Antibody Fv variants against a halobacterial AsnC/Lrp domain protein

The target is a protein from Halobacteria that contains the ligand binding domain of the AsnC/Lrp transcription regulators. Its site is a largely acidic surface where helices, strands and loops meet, and the binder is an antibody Fv with a heavy chain (HC) and a light chain (LC). All structures and changes in binding described here are computed, and none has been measured.

Target sequence: MVHAFVMVKTDAGKAEATVDAAREVAAIVEAHIVAGDYDVIAEVDTEEVYDVLHTASTELQGLDGVAETKTYISLD

Starting Fv: VH: QVQLVQSGAEVKKPGASVKVSCKASGYTFIYYFMHWVRQAPGQGLEWMGRINPYRGETKYAPRLQDRVTMTRDTSTSTVYMELSSLRSEDTAVYYCARNEGSKGFDYWGQGTTVTVSS VL: DVVMTQSPLSLPVTLGQPASISCKSSQSLPEDSSKNRFHWFQQRPGQSPRRLIYKVSNRASGVPDRFSGSGSGTDFTLKISRVEAEDVGVYYCMQRSDSLYTFGQGTRLEIK

Backbone model:
């Protein structure tokens, strides 16, 4: 099992819509609006590292109003 | 090639239960919510609920939540929908449908006819 | 509870002519997320439904460019620019809110 965190940078006013869409993705455990350089954090669980990257690129980066994602794979 | 193959037609009496299966293939089963939608003869589509196949977490339509149970078996990539206390108005074609995140239902099973008759 | 109301419920159309189907929601879908919540499906006679338009206006794979979708808030529209014989069937809108999904009652498209 691979555990990861995907930080999402959104266009202005798009953080809530991003979290709403993320909650329809089975691999995403939780999603939250956050303060800081990024606007949303998504907690992701998968069987393989490739599937974390697929989730980030396909399900999150592809949403309207998402500017970029950055993925952190948990080592613990 | 994504496929959703459902179990065969069922005939039930009022008060009984039915359990319909939907076997998924051609994709990673645990990454997509699976939904159930039914259609009574000559009627429109009614959403019944969905299951997260990774965690087993479910959400049901409020009208059905007292009678519907959805489960899965990850070892066989199969979801199940069980409807209890059957009534004649539960006569319908039951579909499973895979949800593609925010893009709706991209693949549908072939449908399972359930007939409830006295 | 969000109710989706389609009109018309029956739509007889001459081949080659345009068709338009309306879907109205009982509650405004949030404008900043309405695209992520609203889709169209087609069900041909004797077949399972198939996804036609997702996120209001995006054609699903294999859907001809004569199909288009638009709308926001409470009002959404599916258009077919030139109806062909293969377009016969029932068209459903669908929305989601709070992980609950609801369909419109369907619009039956027939060739006159």
């Amino acid at each position: 099992m691979v555990h990861a965190f995907v930080m999402v940078k959104t266009d202005a006013g798009k953080a809530e819509a991003t979290v709403d869409a993320a909650r329809e993705v089975a691999a995403i455990v939780e999603a939250h609006i956050v303060a800081g350089d990024y606007d949303v954090i998504a907690e992701v669980d998968t069987e393989e590292v490739y599937d974390v990257l697929h989730t980030a690129s396909t399900e999150l980066q592809g949403l309207d109003g998402v500017a970029e994602t950055k993925t952190y794979i948990s080592l613990d | 090639q994504v496929q959703l193959v459902q179990s065969g037609a069922e005939v039930k009496k009022p008060g009984a239960s039915v359990k319909v299966s939907c076997k998924a293939s051609g994709y990673t089963f645990i990454y997509y919510f699976m939904h159930w939608v039914r259609q009574a003869p000559g009627q429109g589509l009614e959403w019944m609920g969905r299951i997260n196949p990774y965690r087993g977490e479910t959400k049901y339509a409020p009208r059905l939540q007292d009678r519907v149970t959805m489960t899965r078996d990850t070892s066989t990539s199969t979801v199940y929908m069980e409807l209890s206390s059957l009534r004649s108005e539960d006569t319908a074609v039951y579909y499973c449908a895979r949800n593609e995140g925010s893009k709706g239902f991209d693949y549908w099973g072939q449908g399972t006819t359930v007939t409830v008759s006295s | 509870d969000v109710v989706m109301t389609q009109s018309p419920l029956s739509l007889p159309v001459t081949l080659g002519q345009p068709a338009s189907i309306s879907c109205k929601s009982s509650q405004s879908l949030p404008e900043d997320s309405s695209k992520n919540r609203f889709h169209w499906f087609q069900q041909r006679p004797g077949q399972s439904p198939r996804r036609l338009i997702y996120k209001v206006s995006n054609r699903a794979s294999g859907v001809p460019d004569r199909f288009s979708g638009s709308g926001s808030g409470t009002d959404f529209t599916l258009k077919i620019s030139r109806v062909e014989a293969e377009d016969v069937g029932v068209y459903y809108c669908m929305q989601r809110s709070d992980s609950l999904y609801t369909f419109g009652q369907g619009t039956r498209l027939e060739i006159k």

Numbering runs sequentially along each chain and follows no antibody scheme. Binder residues are marked HC or LC, and unmarked residues belong to the target. In the starting model, the light chain faces a target helix, where LC Arg37 and LC Arg96 form salt bridges with Asp20 and LC Tyr101 hydrogen bonds to Glu24. The heavy chain covers the following loop at Ala26, the stretch from Asp45 to Glu47, and Asp51. Each mutant is made from and compared with the reference, meaning the best design so far, which is initially the starting Fv.

The first mutant combines HC Tyr54Glu with LC Arg96Trp, and its predicted affinity is far lower. In the reference, HC Tyr54 of CDR-H2 rests against Met1 and Asp45, while LC Arg96 of CDR-L3 pairs with Asp20 and lies along Glu24. The mutant cannot be placed reliably on the target, so its contacts are unknown. Both mutations make the binder more negative opposite acidic residues, a plausible source of the loss.

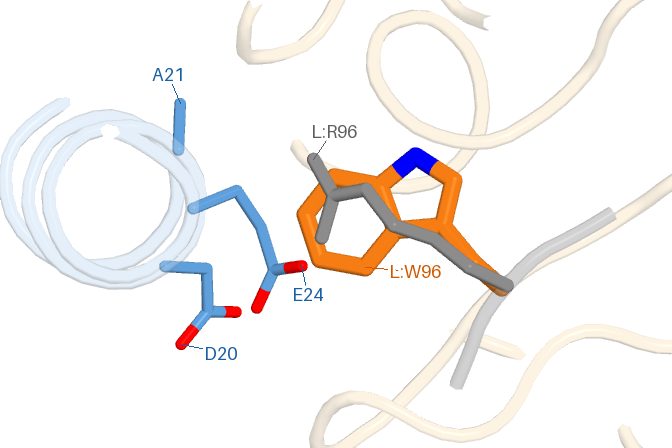
LC Arg96Trp is shown with target Asp20, Ala21 and Glu24, with the old side chain in gray, the new one in orange and target residues in blue. Only one of the repeated predictions is pictured each time, with dashes for its possible hydrogen bonds; only those that persist from model to model count as bonds in the text.

With HC Tyr54Phe and LC Ser33Val, predicted affinity is far higher. Without its hydroxyl, the ring at HC 54 lies against Asp45, Thr46 and Glu47. In CDR-L1, LC Ser33 touched Ala17, whereas the branched valine meets Glu16 and Asp20, a helical turn apart. Both changes may improve packing against the carbon portions of polar residues, although their contributions cannot be separated. This mutant becomes the reference.

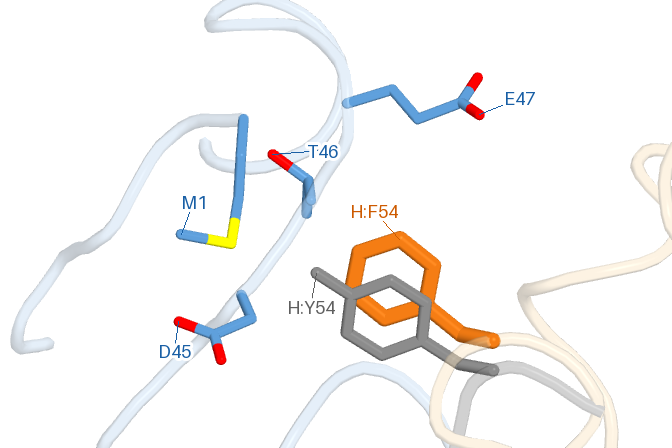
HC Tyr54Phe is shown with target Met1, Asp45, Thr46 and Glu47.

HC Tyr32Trp together with LC Tyr101Leu gives a much lower predicted affinity. Beforehand, HC Tyr32 in CDR-H1 only grazes Ala26, and LC Tyr101 in CDR-L3 hydrogen bonds to Glu24. Leucine cannot make that bond, and tryptophan may be hard to accommodate, but no dependable model of the complex emerges and the cause stays open.

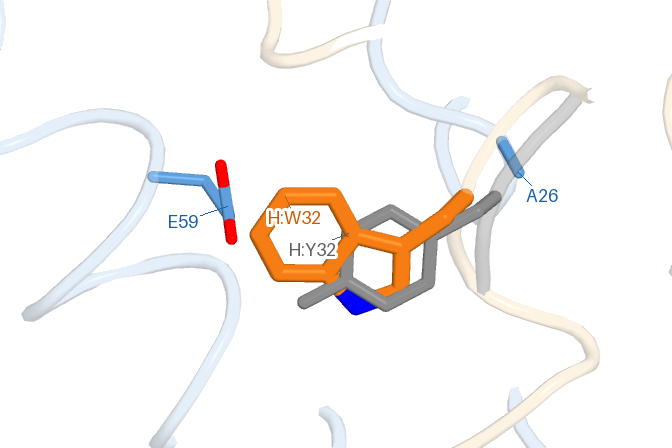
HC Tyr32Trp is shown with target Ala26 and Glu59.

For HC Phe54Leu with LC Arg96Tyr, predicted affinity is far lower. Leucine still touches Asp45 but no longer covers Thr46 and Glu47. LC Arg96 forms salt bridges with both Asp20 and Glu24 in this reference, whereas the neutral tyrosine offers only packing and a hydrogen bond at Glu24. Elsewhere, HC Phe33 leaves Val25, LC Val33 leaves Asp20, and LC Asn36 loses its hydrogen bond to the Ala17 backbone, suggesting a wider loosening.

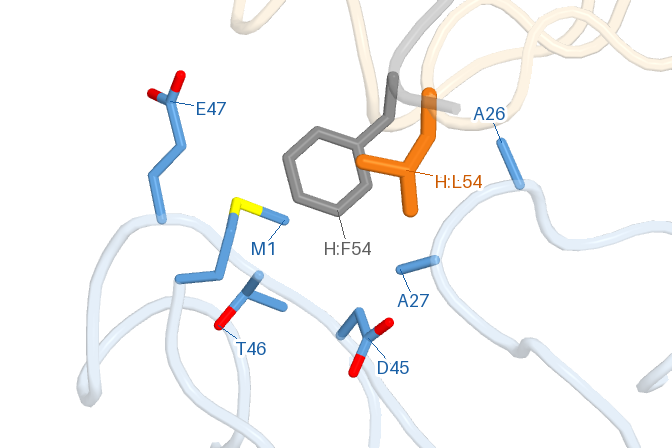
HC Phe54Leu is shown with target Met1, Ala26, Ala27 and Asp45 to Glu47.

HC Gly101Lys leaves predicted affinity about the same. The CDR-H3 glycine hardly reaches Glu24, while lysine extends across Val25 to form a salt bridge with Glu59. The cost of ordering and desolvating a long, charged side chain may cancel what these contacts offer. The reference keeps glycine.

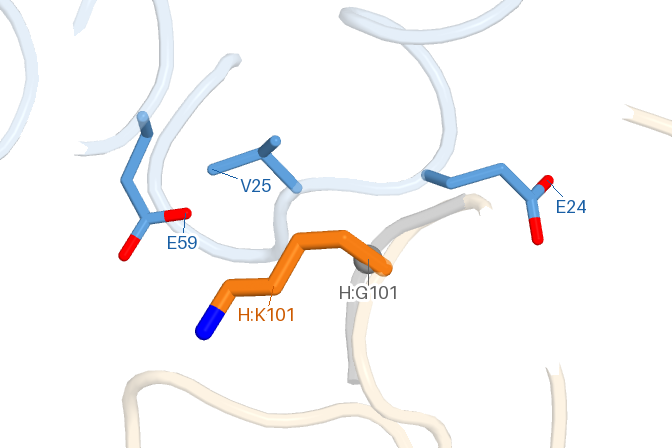
HC Gly101Lys is shown with target Glu24, Val25 and Glu59.

The single mutation LC Arg37Glu lowers predicted affinity sharply. It replaces the CDR-L1 arginine that pairs with Asp20, and the resulting Fv has no well-defined position on the target. The likely explanation is that charge reversal both removes a salt bridge and presents a carboxylate to an already acidic helix.

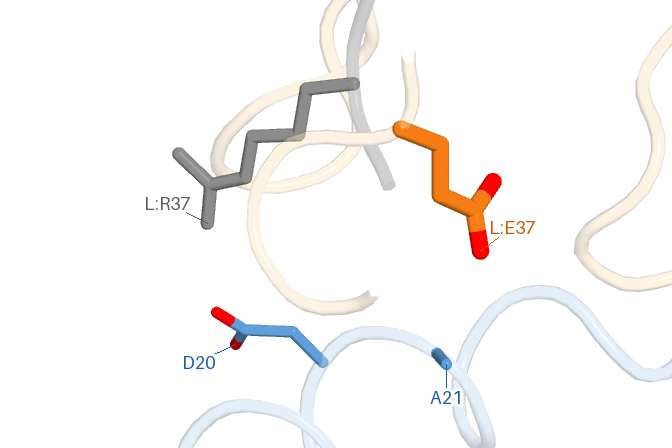
LC Arg37Glu is shown with target Asp20 and Ala21.

When HC Tyr31Phe is paired with LC Arg96Lys, predicted affinity is much lower. In CDR-H1, phenylalanine gives up the hydrogen bond to Asp51 but stays against that residue and also touches His54. Lysine keeps the salt bridge with Glu24 and loses the one with Asp20, and HC Phe33 parts from Val25. The broad guanidinium group of arginine may span these acids in a way that lysine's amine cannot, though this mutant does not isolate the effect.

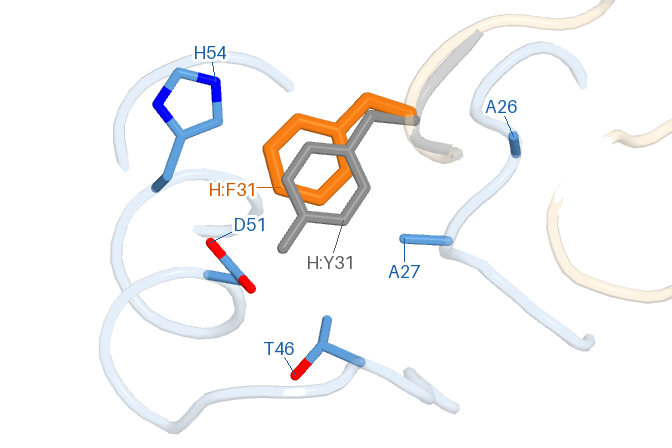
HC Tyr31Phe is shown with target Ala26, Ala27, Thr46, Asp51 and His54.

A mutant carrying HC Phe33Trp and LC Val33Asn has a far lower predicted affinity. HC Phe33 in CDR-H1 covers Glu24, Val25 and Ala26, where the helix runs into a loop, but the larger tryptophan contacts only Ala26. The asparagine stays on Asp20 and trades Glu16 for Ala17. Packing of HC Asn52 on Ala26 and a hydrogen bond from HC Asn99 to Glu24 also disappear, consistent with a poorer fit around the end of the helix.

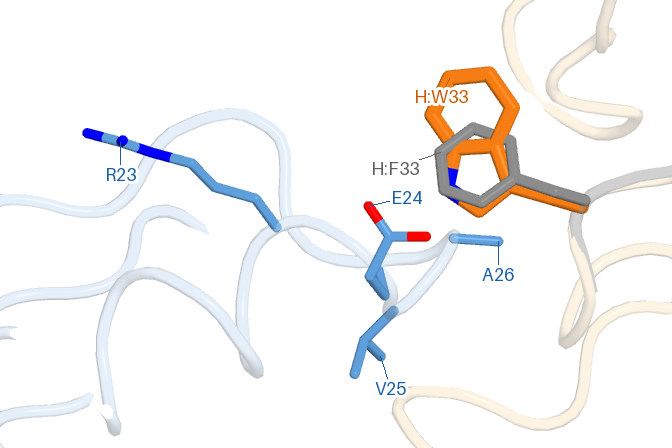
HC Phe33Trp is shown with target Arg23, Glu24, Val25 and Ala26.

HC Phe54Glu on its own gives a lower predicted affinity. Where the ring lay across Asp45, Thr46 and Glu47, glutamate only brushes Met1, Ala26 and Asp45, and HC Phe33 again loses Val25. A flexible, negative side chain is probably a poor substitute for a flat nonpolar face on this acidic patch.

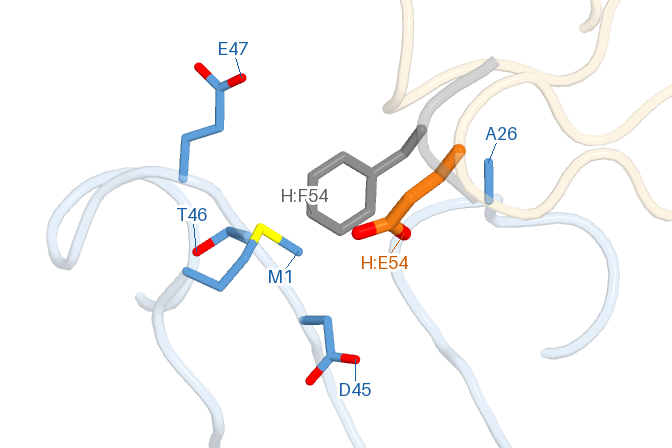
HC Phe54Glu is shown with target Met1, Ala26 and Asp45 to Glu47.

Combining HC Asn52Met and LC Val33Ile makes predicted affinity far lower. HC Asn52 in CDR-H2 sits against Ala26 and hydrogen bonds to its backbone, a role that methionine cannot fill. Isoleucine adds bulk where LC Val33 meets Glu16 and Asp20. Either change could matter, and the modelled complex is too uncertain to distinguish them.

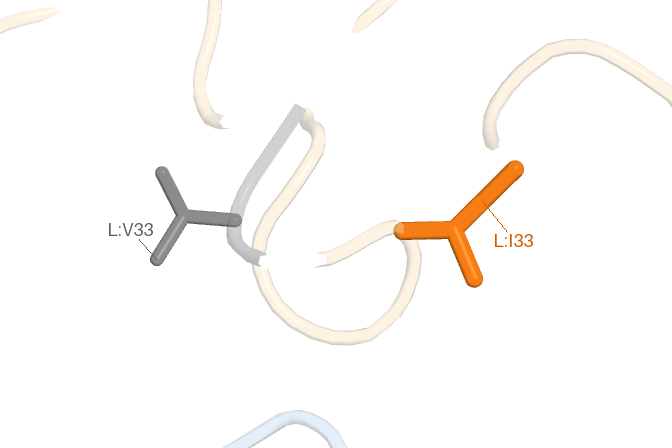
LC Val33Ile is shown with the old binder laid onto the new pose and no target residue near enough to draw.

With HC Phe33Met alone, predicted affinity is lower. Methionine retains Ala26 but not Glu24 or Val25, and the hydrogen bond from HC Asn99 to Glu24 is lost. Tryptophan showed the same narrowing of contact, so this position appears to depend on the shape of phenylalanine as well as its hydrophobicity.

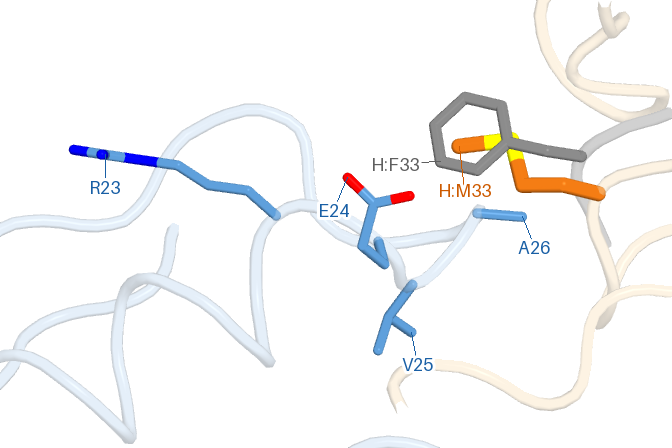
HC Phe33Met is shown with target Arg23, Glu24, Val25 and Ala26.

LC Val33Asn by itself yields a much lower predicted affinity. Valine's packing against Glu16 and Asp20 gives way to marginal contact with Glu16 and Ala17, and HC Asn99 loses its bond to Glu24. A close approach of like charges between LC Asp32 and Glu16 is relieved, evidently without compensating. A compact nonpolar group at LC 33 may help seat CDR-L1 on the helix.

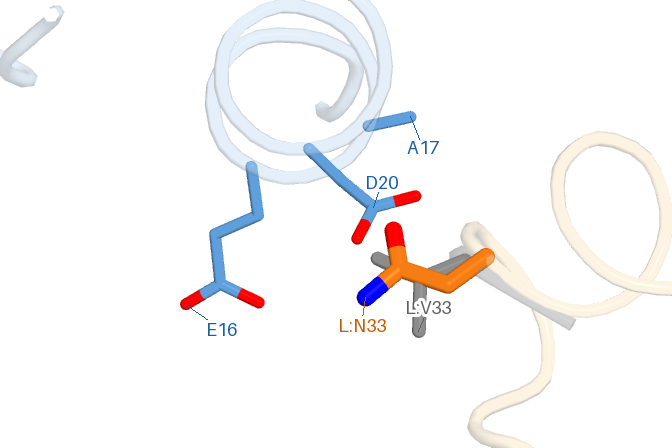
LC Val33Asn is shown with target Glu16, Ala17 and Asp20.

After HC Tyr31Phe and HC Tyr32Phe together, predicted affinity is essentially unchanged, and the reference stands. HC Phe31 remains against Asp51 without the hydrogen bond, and HC Phe32 skims Ala26 as the tyrosine did. Both hydroxyls seem dispensable, which points to LC Arg96Lys as the likelier cause of the earlier loss in the mutant that shared HC Tyr31Phe.

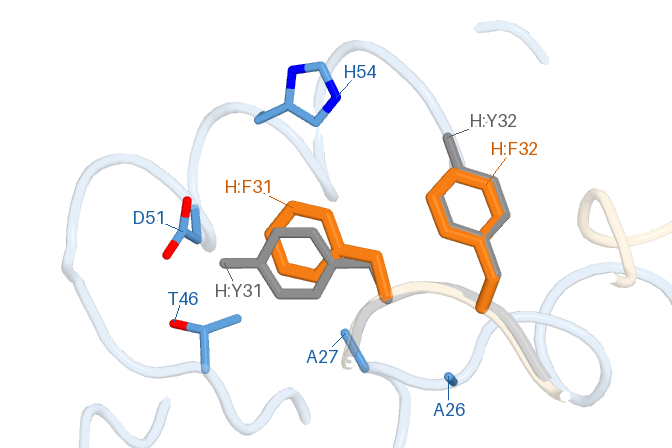
HC Tyr31Phe and HC Tyr32Phe are shown with target Ala26, Ala27, Thr46, Asp51 and His54.

HC Tyr31Leu gives a higher predicted affinity and is carried into the reference. Leucine keeps the packing against Asp51 and, like phenylalanine, lacks the hydrogen bond. No new contact accounts for the gain, although a smaller aliphatic side chain may settle here more easily than either ring.

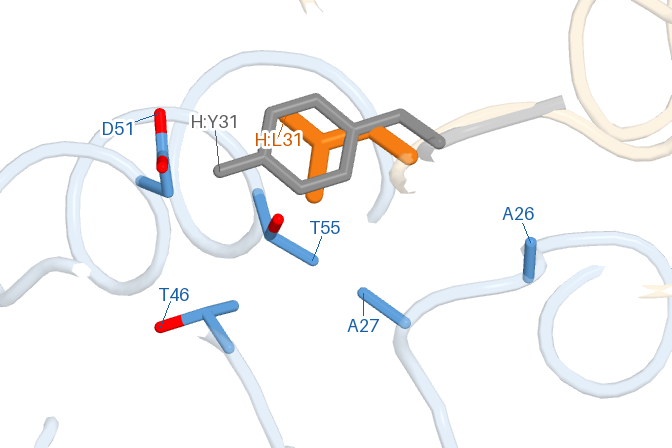
HC Tyr31Leu is shown with target Ala26, Ala27, Thr46, Asp51 and Thr55.

With HC Asn99Gln and LC Tyr101Phe, predicted affinity is higher, and both mutations join the reference. HC Asn99 in CDR-H3 makes little contact with Glu24 in the preceding model, whereas glutamine, one methylene longer, hydrogen bonds to its backbone and side chain. LC Phe101 gives up the tyrosine's bond to Glu24 and scarcely touches it, while LC Asn36 gains a hydrogen bond to Asp20. Hydrogen bonding to Glu24 thus shifts toward the heavy chain, but the gain can be assigned only to the pair.

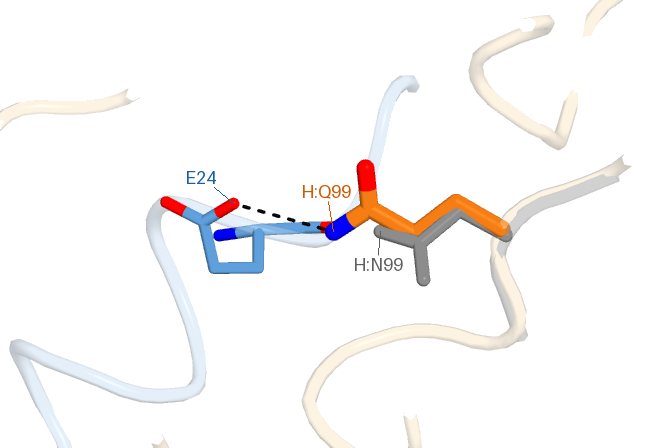
HC Asn99Gln is shown with target Glu24.

HC Phe54His combined with HC Ser102Met results in a far lower predicted affinity. In this reference HC Phe54 covers Met1 as well as Asp45 to Glu47, and the smaller, more polar histidine keeps only Met1. The CDR-H3 methionine retains serine's contact with Ala21 and adds Leu63, and LC Ser99 gains a hydrogen bond to Glu24. However, HC Gln99 and LC Asn36 lose their bonds to the target backbone, and LC Val33 leaves Asp20. These losses appear to outweigh the additions, and neither mutation is kept.

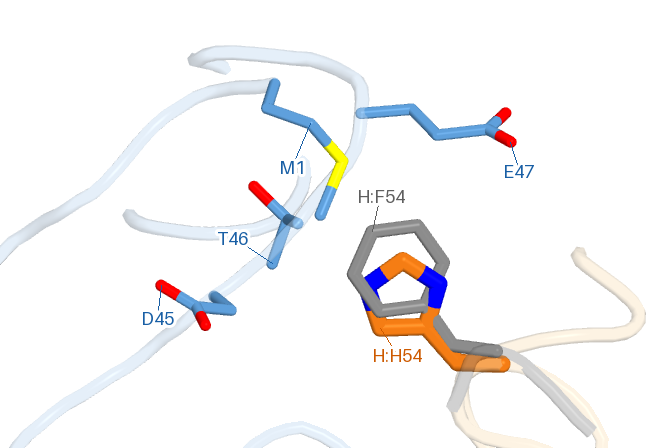
HC Phe54His is shown with target Met1, Asp45, Thr46 and Glu47.

The best design of the series carries HC Tyr31Leu, HC Tyr54Phe, HC Asn99Gln, LC Ser33Val and LC Tyr101Phe. Its predicted affinity is far higher than that of the starting Fv, and its interface is modelled with confidence.

Final Fv: VH: QVQLVQSGAEVKKPGASVKVSCKASGYTFILYFMHWVRQAPGQGLEWMGRINPFRGETKYAPRLQDRVTMTRDTSTSTVYMELSSLRSEDTAVYYCARQEGSKGFDYWGQGTTVTVSS VL: DVVMTQSPLSLPVTLGQPASISCKSSQSLPEDVSKNRFHWFQQRPGQSPRRLIYKVSNRASGVPDRFSGSGSGTDFTLKISRVEAEDVGVYYCMQRSDSLFTFGQGTRLEIK

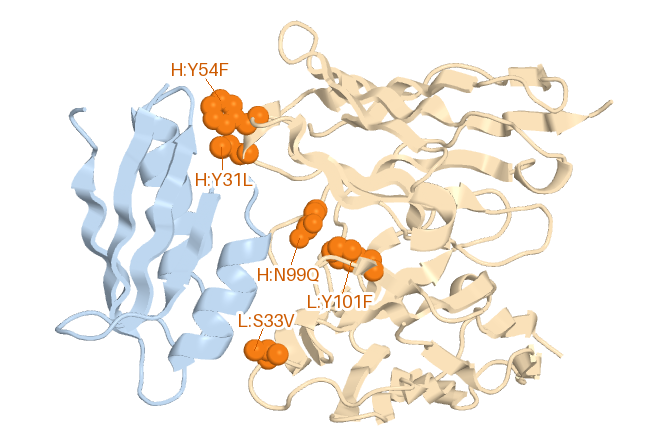
The final complex is shown with the target in pale blue, the binder in pale orange and the side chains that differ from the start as orange spheres.

The predictions favor a binder that meets the acidic helix with arginines: LC Arg37 at Asp20, LC Arg96 between Asp20 and Glu24, and HC Arg50 at Glu24. HC Arg55 similarly pairs with Asp45, although neither heavy chain arginine is varied here. The favored design also uses amide side chains to reach the target backbone, with HC Asn52 at Ala26, HC Gln99 at Glu24 and LC Asn36 at Ala17, though no mutant tests these individually.

Around these polar contacts, the predictions favor closely fitted nonpolar groups: phenylalanine at HC 33 and HC 54, valine at LC 33 and leucine at HC 31. They disfavor glutamate at LC 37 or HC 54, asparagine at LC 33 and methionine at HC 33. Every mutant that replaces LC Arg96 has a far lower predicted affinity, albeit always alongside a second mutation. Longer side chains reaching toward Glu59 or Leu63 bring no predicted gain in the mutants examined, so the fit from Glu16 to Ala26 and across Asp45 to Glu47 appears to matter more than a larger footprint.